# Reshaping a nanobody interface on a DUF2147 protein

An arginine on one strand of the target stood out in this binding site, offering a positive charge, a long side chain to lean against and a backbone available for hydrogen bonding. The target was a DUF2147 domain-containing protein from Bacteroidota, possibly just one domain of it, and the binder was a 121-residue nanobody. No binder here was made or tested; all structures and binding effects were computed.

Target sequence: MKTRKRLWMRLCLSALLLIAGSFYVHAQDLAGIWLTKDGISKIEIYKAKDGLYYGKLIWTKDQSADAKKFHGELILTGLNKESDKEYQGKAHDPEQDKTYSCTIKVKDINHLDLRGYIGISIIGRTERWIRVSR

Starting nanobody: QVQLVETGGGSVQAGDSLTLSCAASERIPDDGDIGWYRQVPGKEREPVAALRLSDGSTNYADSVEGRFTISRDNAKNTMYLRMSSLKPEDTAVYYCAADLPGRFFFPRFYWGQGTQVTVSS

The predicted pose of the binder on its target:
Amino acid sequence: MKTRKRLWMRLCLSALLLIAGSFYVHAQDLAGIWLTKDGISKIEIYKAKDGLYYGKLIWTKDQSADAKKFHGELILTGLNKESDKEYQGKAHDPEQDKTYSCTIKVKDINHLDLRGYIGISIIGRTERWIRVSR
Amino acid sequence: QVQLVETGGGSVQAGDSLTLSCAASERIPDDGDIGWYRQVPGKEREPVAALRLSDGSTNYADSVEGRFTISRDNAKNTMYLRMSSLKPEDTAVYYCAADLPGRFFFPRFYWGQGTQVTVSS
Repeated sequence: MKTRKRLWMRLCLSALLLIAGSFYVHAQDLAGIWLTKDGISKIEIYKAKDGLYYGKLIWTKDQSADAKKFHGELILTGLNKESDKEYQGKAHDPEQDKTYSCTIKVKDINHLDLRGYIGISIIGRTERWIRVSR
Repeated sequence: QVQLVETGGGSVQAGDSLTLSCAASERIPDDGDIGWYRQVPGKEREPVAALRLSDGSTNYADSVEGRFTISRDNAKNTMYLRMSSLKPEDTAVYYCAADLPGRFFFPRFYWGQGTQVTVSS
């Protein structure tokens, strides 16, 4: 009885370590599907052949035809890793046809902070995005 | 789409006061931010003042703190920059700006066309 209970605990610990290891490796990758602030859209971030990350609008909470015409648009372009958890690139608003500089900080496995700006700005809010899929 | 239009720029003497206005084409939501920037020819556009609409907090560049005041009038969809004790180094093109939550994207910035302020010695 006691030997089987200890063996079961060792097997569970090994399974947890394998799951945690896989999860940790996955969490270090910016790629995935991200829910934007207030749940209004989803952005798919992927690594392209040029080694940079790109993000496209794949879903909007607003299901009108006006909103759906922007599905598939590139919103994030040329995201380059600047440090362990930081990326720099461009954000494009296809409705206004305007491009901003942006930074992304990966906070943990399921959260990133995104800040868009033009030049040095005291205006500019950090948006927290939530991973919804690897 | 929000459009911003500045008015109230002009030429004044050092020590004078001047108030800039920025009319917005629609109400700016309370979860947005508004602000003023300025640009001297040959230099980057620099921040001057900001107002967070959600809690009314303000932030000023060190060079203007105590002299400039940002405010808004929600009934008129208008924001203001009251500038007092003006100095020649305040000479610039002044732009109003708004940072709104994006309809489908992260924040969207809107800029006015700019208004010239010239401060003579």

Numbering runs sequentially along each chain rather than following an antibody scheme. The arginine was target Arg125, and the nanobody made most of its contacts through its third binding loop, CDR3. Each trial mutated the nanobody and was compared with the parent sequence, meaning the best design up to that point.

## The strand around Arg125

Trial 1 made P101R in CDR3, where the proline had rested against target Arg125. Per the model, the mutation probably left affinity about the same, and the parent sequence was kept. The variant could not be placed reliably, so its contacts offered no explanation.

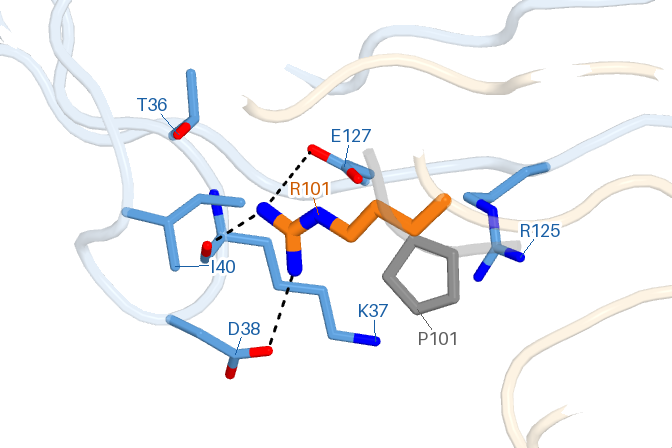
P101R near target Lys37, Asp38, Arg125 and Glu127, with the old side chain gray, the new one orange and target residues blue. In every panel, a dashed line is a polar contact in that particular model; the text follows the consensus of the predictions, so the two can differ.

Trial 2 combined D33Y and I34T in CDR1 with P101T and R103Y in CDR3. Binder Asp33 and Ile34 had grazed target Ile123, Pro101 had met target Arg125, and Arg103 had formed a salt bridge with target Glu95. The set was predicted to destabilize binding and was dropped. No dependable pose emerged, though the loss of the salt bridge was one plausible cost.

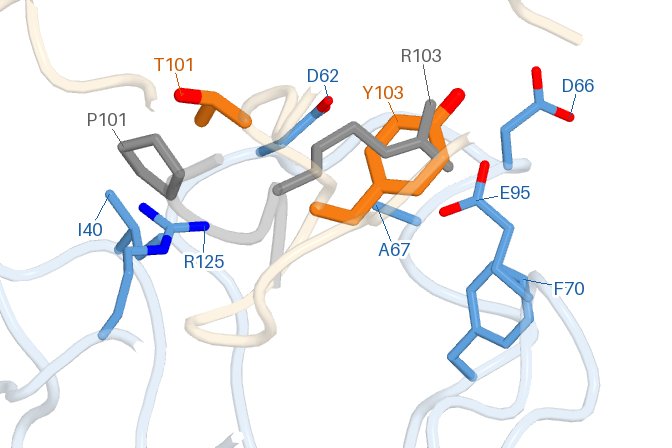
R103Y and P101T with target Asp66, Phe70, Glu95 and Arg125.

Trial 3 made D99F, F106H and R108Y, all in CDR3. Binder Asp99 had hydrogen-bonded to the backbone of target Arg125, Phe106 had sat among target Leu76, Ala91, Leu114 and Trp129, and Arg108 had paired with target Asp93 and Glu95. Predicted affinity improved, and the variant became the parent sequence.

Binder Phe99 now lay along target Gly116, Tyr117 and Ile123 to Arg125. His106 hydrogen-bonded to target Arg125 and Glu127, Tyr108 did so to target Glu95, and binder Asp31 gained a salt bridge with Arg125. Broader coverage of this strand may have outweighed the lost charge pairs, but no single mutation could be credited.

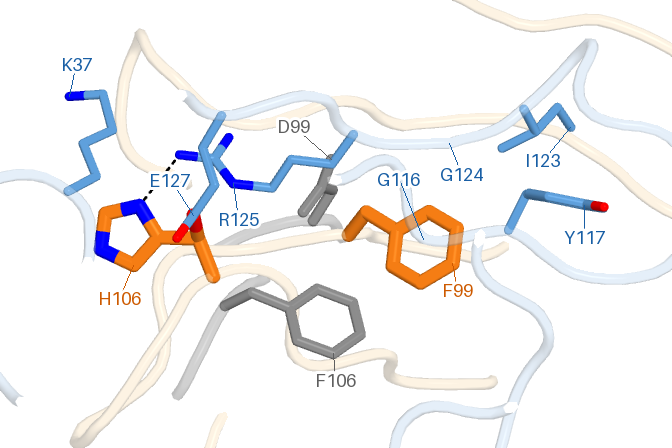
F106H and D99F with target Tyr117, Ile123, Arg125 and Glu127.

Trial 4 made D31W in CDR1, replacing the aspartate that held target Arg125 by a salt bridge and a backbone hydrogen bond. The computed outcome was strongly negative for binding, and the parent sequence stayed. The model settled on no clear pose. A bulky, neutral ring probably made a poor substitute for an acid beside the arginine.

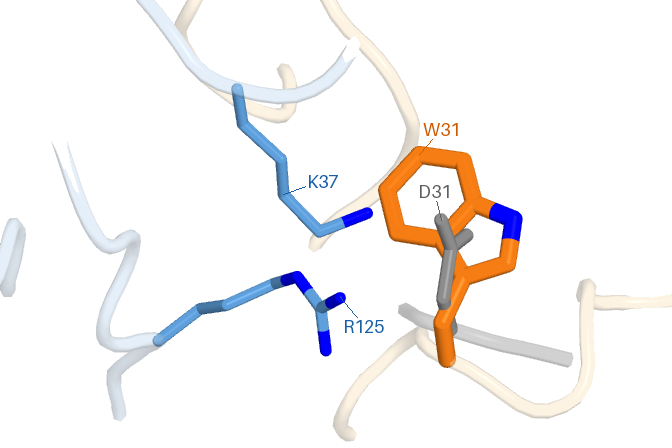
D31W beside target Lys37 and Arg125.

Trial 5 paired D31E with F99T, lengthening the acid that bridged to target Arg125 and removing the ring that covered target Tyr117 and Ile123. Per the model, the pair probably lowered affinity, so it was set aside. With the pose uncertain, the effects of the two mutations could not be separated.

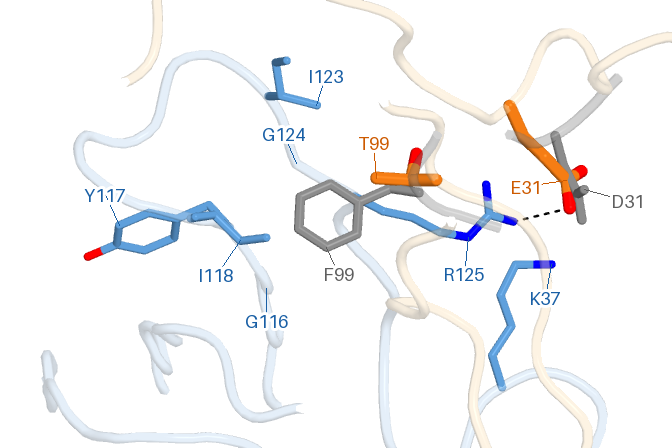
F99T and D31E with target Lys37, Tyr117, Ile123 and Arg125.

## CDR3 and the surface beneath it

Trial 6 made F104W, P107E and Y108G. Binder Phe104 had nestled against target Leu57, Thr60, Ala67 and Phe70, Pro107 against target Tyr100, Gly116 and Arg125, and Tyr108 against target Asp93 and Glu95. The predicted verdict was weaker binding, and none was kept. No reliable pose was found, but removing a proline and adding a glycine could have loosened the loop.

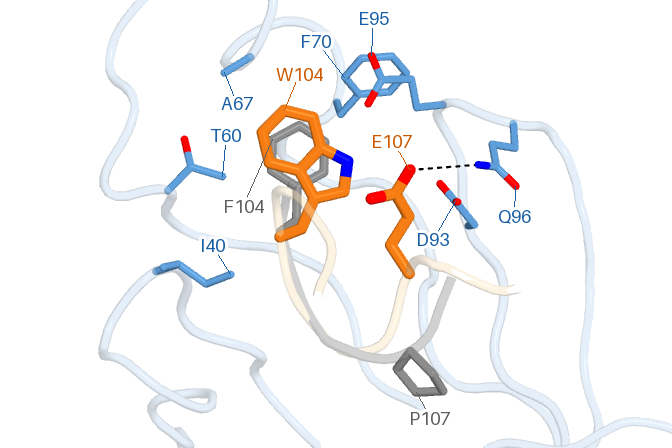
F104W and P107E with target Thr60, Ala67, Phe70, Asp93 and Glu95.

Trial 7 made L100K, at a CDR3 leucine that only brushed target Arg125. Modelled affinity was reduced, leaving the parent sequence in place. The variant's placement was unresolved, and so faint a contact did not explain the loss. The leucine may have helped shape the loop.

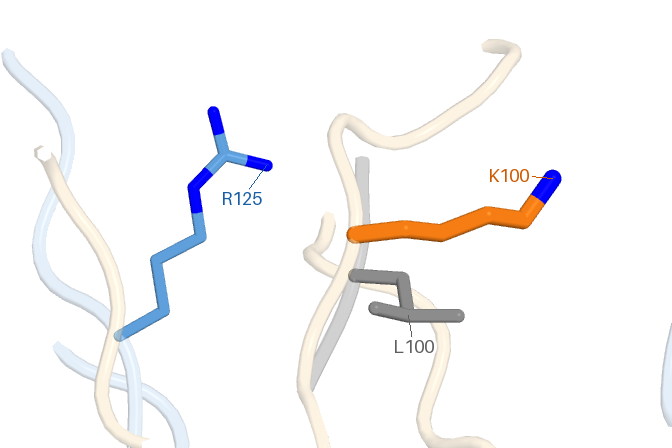
L100K near target Arg125.

Trial 8 made P107I. The proline had touched target Tyr100, Gly116 and Arg125, with a backbone hydrogen bond to Tyr100. Against the parent sequence, the computed result was positive for binding, and the mutation was carried forward. Isoleucine preserved those contacts and also reached target Leu114, while binder His106 gained a backbone hydrogen bond to target Arg125. In this version of the loop, the branched side chain probably filled the nonpolar surface better.

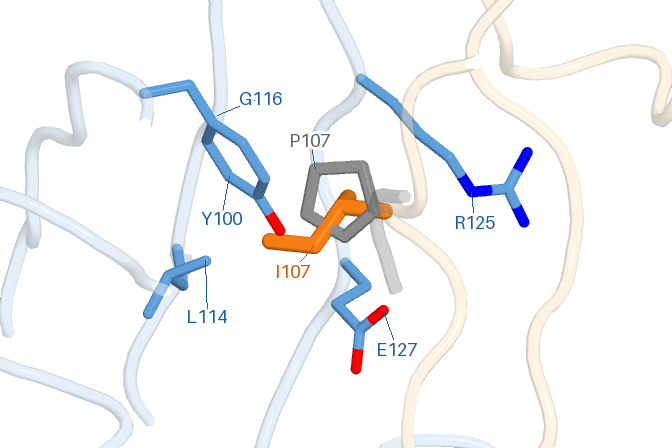
P107I with target Tyr100, Leu114, Gly116 and Arg125.

## Charged partners and nearby rings

Trial 9 combined D31T, F99Y and R103K. Binder Asp31 had paired with target Arg125, Phe99 had spread over target Tyr117, Ile118 and Ile123, and Arg103 had bridged to target Asp66 and Glu95. The model suggested a sharp fall in affinity, and the set was discarded. It yielded no trustworthy pose. As in trial 4, removing the acid at position 31 may have contributed.

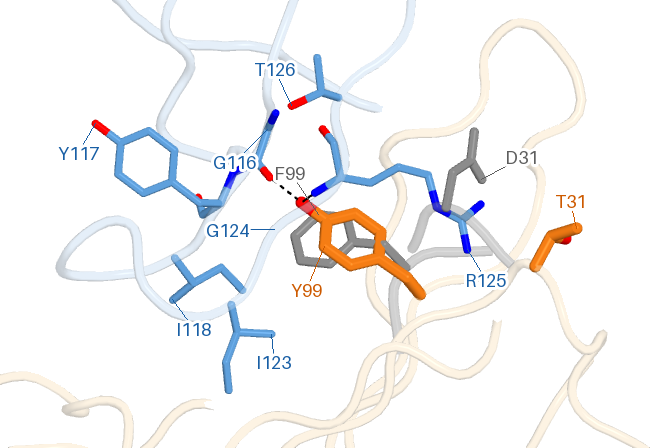
F99Y and D31T with target Tyr117, Ile118, Ile123 and Arg125.

Trial 10 made D30S, D31E, H106F and F109Y. Binder Asp30 had no lasting contact, Asp31 had bridged to target Arg125, His106 had met target Lys37, Asp38 and Ile40, and Phe109 had touched target Ile118. The combination was predicted to stabilize binding and became the parent sequence.

The restored binder Phe106 settled among target Ala91, Tyr100 and Leu114, and Tyr109 added hydrogen bonds involving target Lys98 and Thr99. Binder Ser30 remained unengaged, and Glu31 only skimmed target Arg125. The new ring contacts may have compensated for the lost salt bridge, although the mutations were not tried separately.

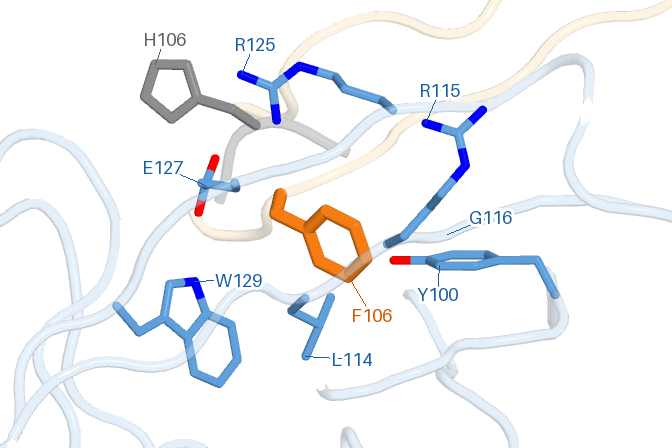
H106F with target Tyr100, Leu114, Arg115, Glu127 and Trp129.

## The loop around Ile122

Trial 11 paired N59W in CDR2 with F99T. Binder Asn59 had touched target Ile122, and Phe99 had covered target Tyr117, Ile118, Ile123 and Gly124. Affinity was predicted to rise, and both mutations were retained.

Binder Trp59 offered target Ile122 a broad nonpolar face, while Thr99 hydrogen-bonded to the backbone of target Gly124. Binder Glu31 gained a backbone hydrogen bond with target Thr126, and Asp33 a salt bridge with target Arg115. D31E and F99T had fared poorly together in trial 5, so their value apparently depended on the surrounding sequence.

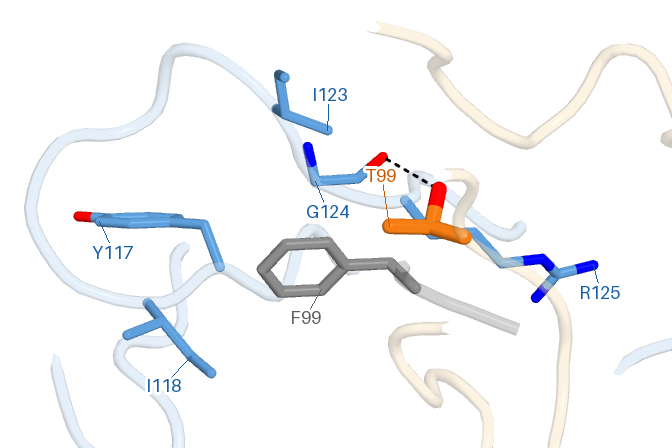
F99T with target Tyr117, Ile118, Ile123, Gly124 and Arg125.

## CDR3 between Glu95 and Arg125

Trial 12 made L100D and R103H. Binder Leu100 had grazed target Arg125, and Arg103 had formed salt bridges with target Asp66 and Glu95. The computed effect on binding was strongly negative, and the parent sequence stood. The pose shifted, with binder Asp100 forming no salt bridge and His103 scarcely reaching target Glu95. Histidine, shorter and mostly neutral, probably could not hold the two acids.

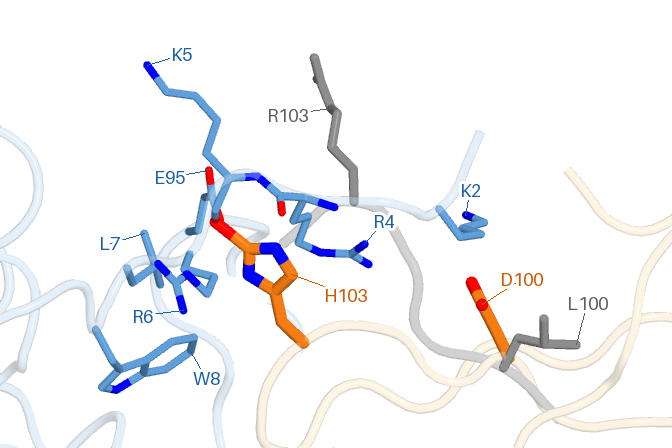
R103H and L100D, with the old binder laid onto the new pose, showing target Glu95, Lys2 and Arg4 to Trp8.

Trial 13 made P101N, F105P and Y108S. Binder Pro101 had leaned on target Arg125, Phe105 on target Ile75, Ala91, His92, Asp93 and Tyr100, and Tyr108 on target Gln96. Per the model, affinity probably dropped steeply, and the variant was abandoned. Its pose was undetermined, but losing two aromatic rings could have removed much of the loop's packing surface.

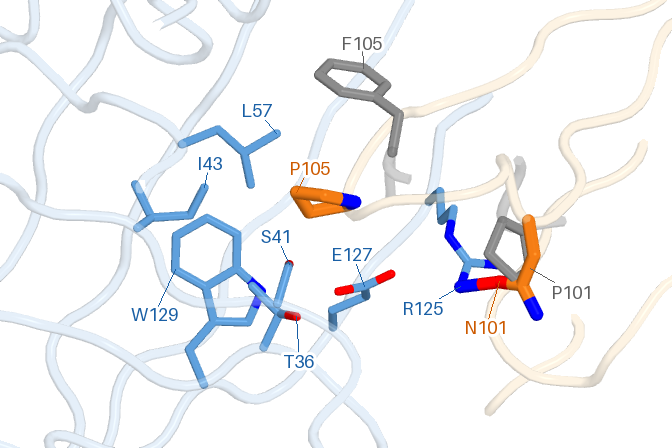
F105P and P101N with target Ile43, Leu57, Arg125, Glu127 and Trp129.

Trial 14 paired P101A with I107P, a return to the original proline. Binder Pro101 had touched target Arg125, and Ile107 had touched target Tyr100, Gly116, Gly124 and Arg125. The predicted verdict was stronger binding, making this the parent sequence.

Binder Ala101 stayed against target Arg125, and Pro107 formed a backbone hydrogen bond with target Tyr100. Moving the proline may have helped the loop adopt a better-fitting shape. Given trial 8, the preference at position 107 seemed to depend on its neighbors.

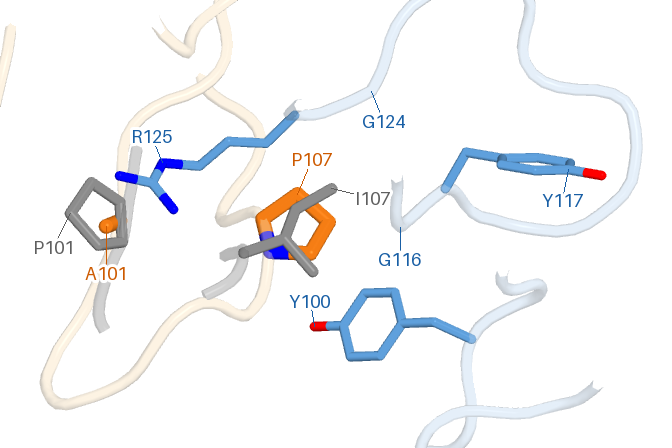
I107P and P101A with target Tyr100, Gly116, Gly124 and Arg125.

Trial 15 made L100Y and F105E. Binder Leu100 had lightly touched target Arg125, while Phe105 now lay among target Ile75, Leu114, Glu127 and Trp129. Predicted affinity was greatly reduced, and neither mutation was kept. Binder Tyr100 remained peripheral. Glu105 gained a salt bridge with target Arg125, but it left the hydrophobic residues and sat near the like charge of target Glu127, probably a poor exchange.

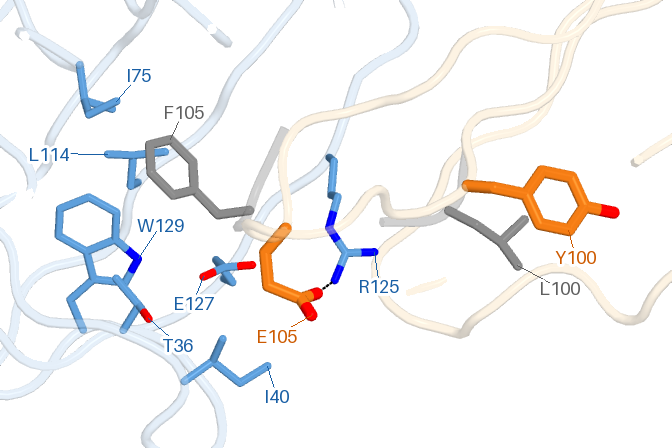
F105E and L100Y with target Ile75, Leu114, Arg125, Glu127 and Trp129.

## Aromatic and polar contacts across the site

Trial 16 combined S54G in CDR2 with F106W, Y108F and Y109W. Binder Ser54 had skimmed target Thr126, Phe106 had lain among target Ile75, Ala91 and Tyr100, Tyr108 had met target Gln96, and Tyr109 had hydrogen-bonded to the backbone of target Ile118 and Ile123. The computed outcome was much poorer binding, so the parent sequence remained. No convincing pose emerged; crowding by the larger rings and loss of the Tyr109 hydroxyl were possible causes.

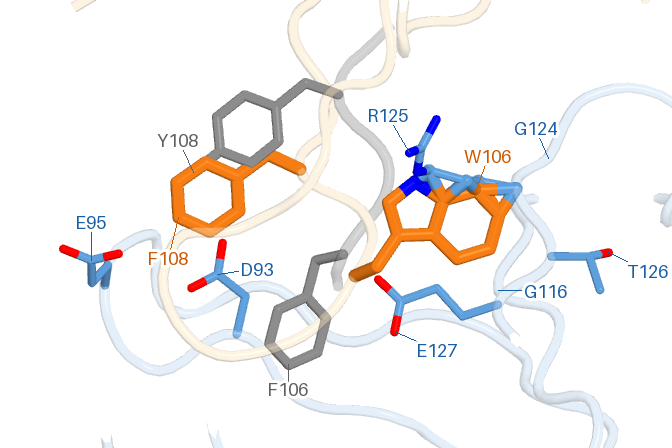
F106W and Y108F with target Asp93, Glu95, Arg125 and Glu127.

Trial 17 made D33L and R103S. Binder Asp33 had paired with target Arg115 and hydrogen-bonded to target Gly124, while Arg103 had paired with target Asp66 and Glu95. Per the model, the mutations probably lowered affinity greatly, and both were rejected. The binder could not be positioned with confidence, plausibly because neither replacement could form salt bridges.

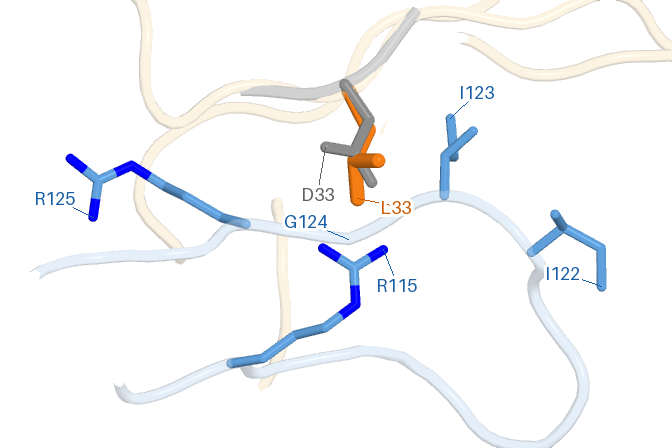
D33L, with the variant laid onto the earlier design's pose, beside target Arg115, Ile123, Gly124 and Arg125.

## What the target asked of a binder

The best design came from trial 14. It was predicted to bind far better than the start, with a confidently modelled interface, and carried D30S, D31E, N59W, D99T, P101A, R108Y and F109Y.

Final nanobody: QVQLVETGGGSVQAGDSLTLSCAASERIPSEGDIGWYRQVPGKEREPVAALRLSDGSTWYADSVEGRFTISRDNAKNTMYLRMSSLKPEDTAVYYCAATLAGRFFFPYYYWGQGTQVTVSS

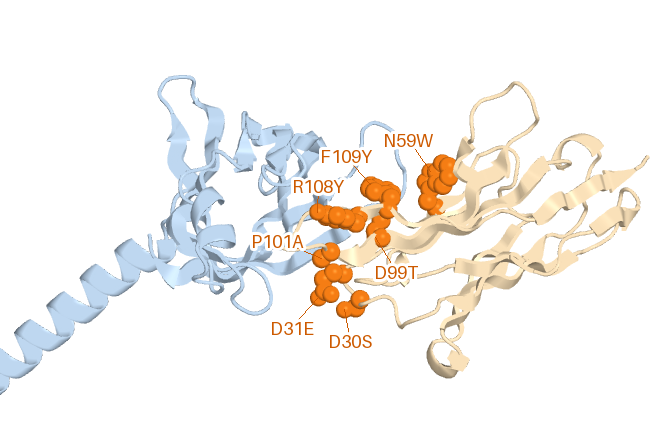
The final complex, with the target pale blue, the binder pale orange and the side chains that differ from the start as orange spheres.

The predictions favored an aromatic CDR3 core. Binder Phe104 covered target Leu57, Thr60 and Phe70, Phe105 covered target Ile75, Leu114 and Trp129, and Phe106 covered target Ala91 and Tyr100. Around target Ile118 to Gly124, they favored a design combining nonpolar contact from binder Trp59 with hydrogen bonds from Thr99 and Tyr109 to the target backbone.

They also favored complementary charges around that core: an acid at binder position 31 near target Lys37 and Arg125, aspartate at 33 for target Arg115, and arginine at 103 for target Asp66 and Glu95. Every variant that replaced Arg103 or Leu100 fared worse, as did those putting tryptophan at 104 or 106, or proline or glutamate at 105. Most of these carried several mutations, so they were warnings rather than firm rules. Overall, the predictions favored keeping the phenylalanines and their flanking charges, and avoiding the exchange of a well-buried ring for a salt bridge.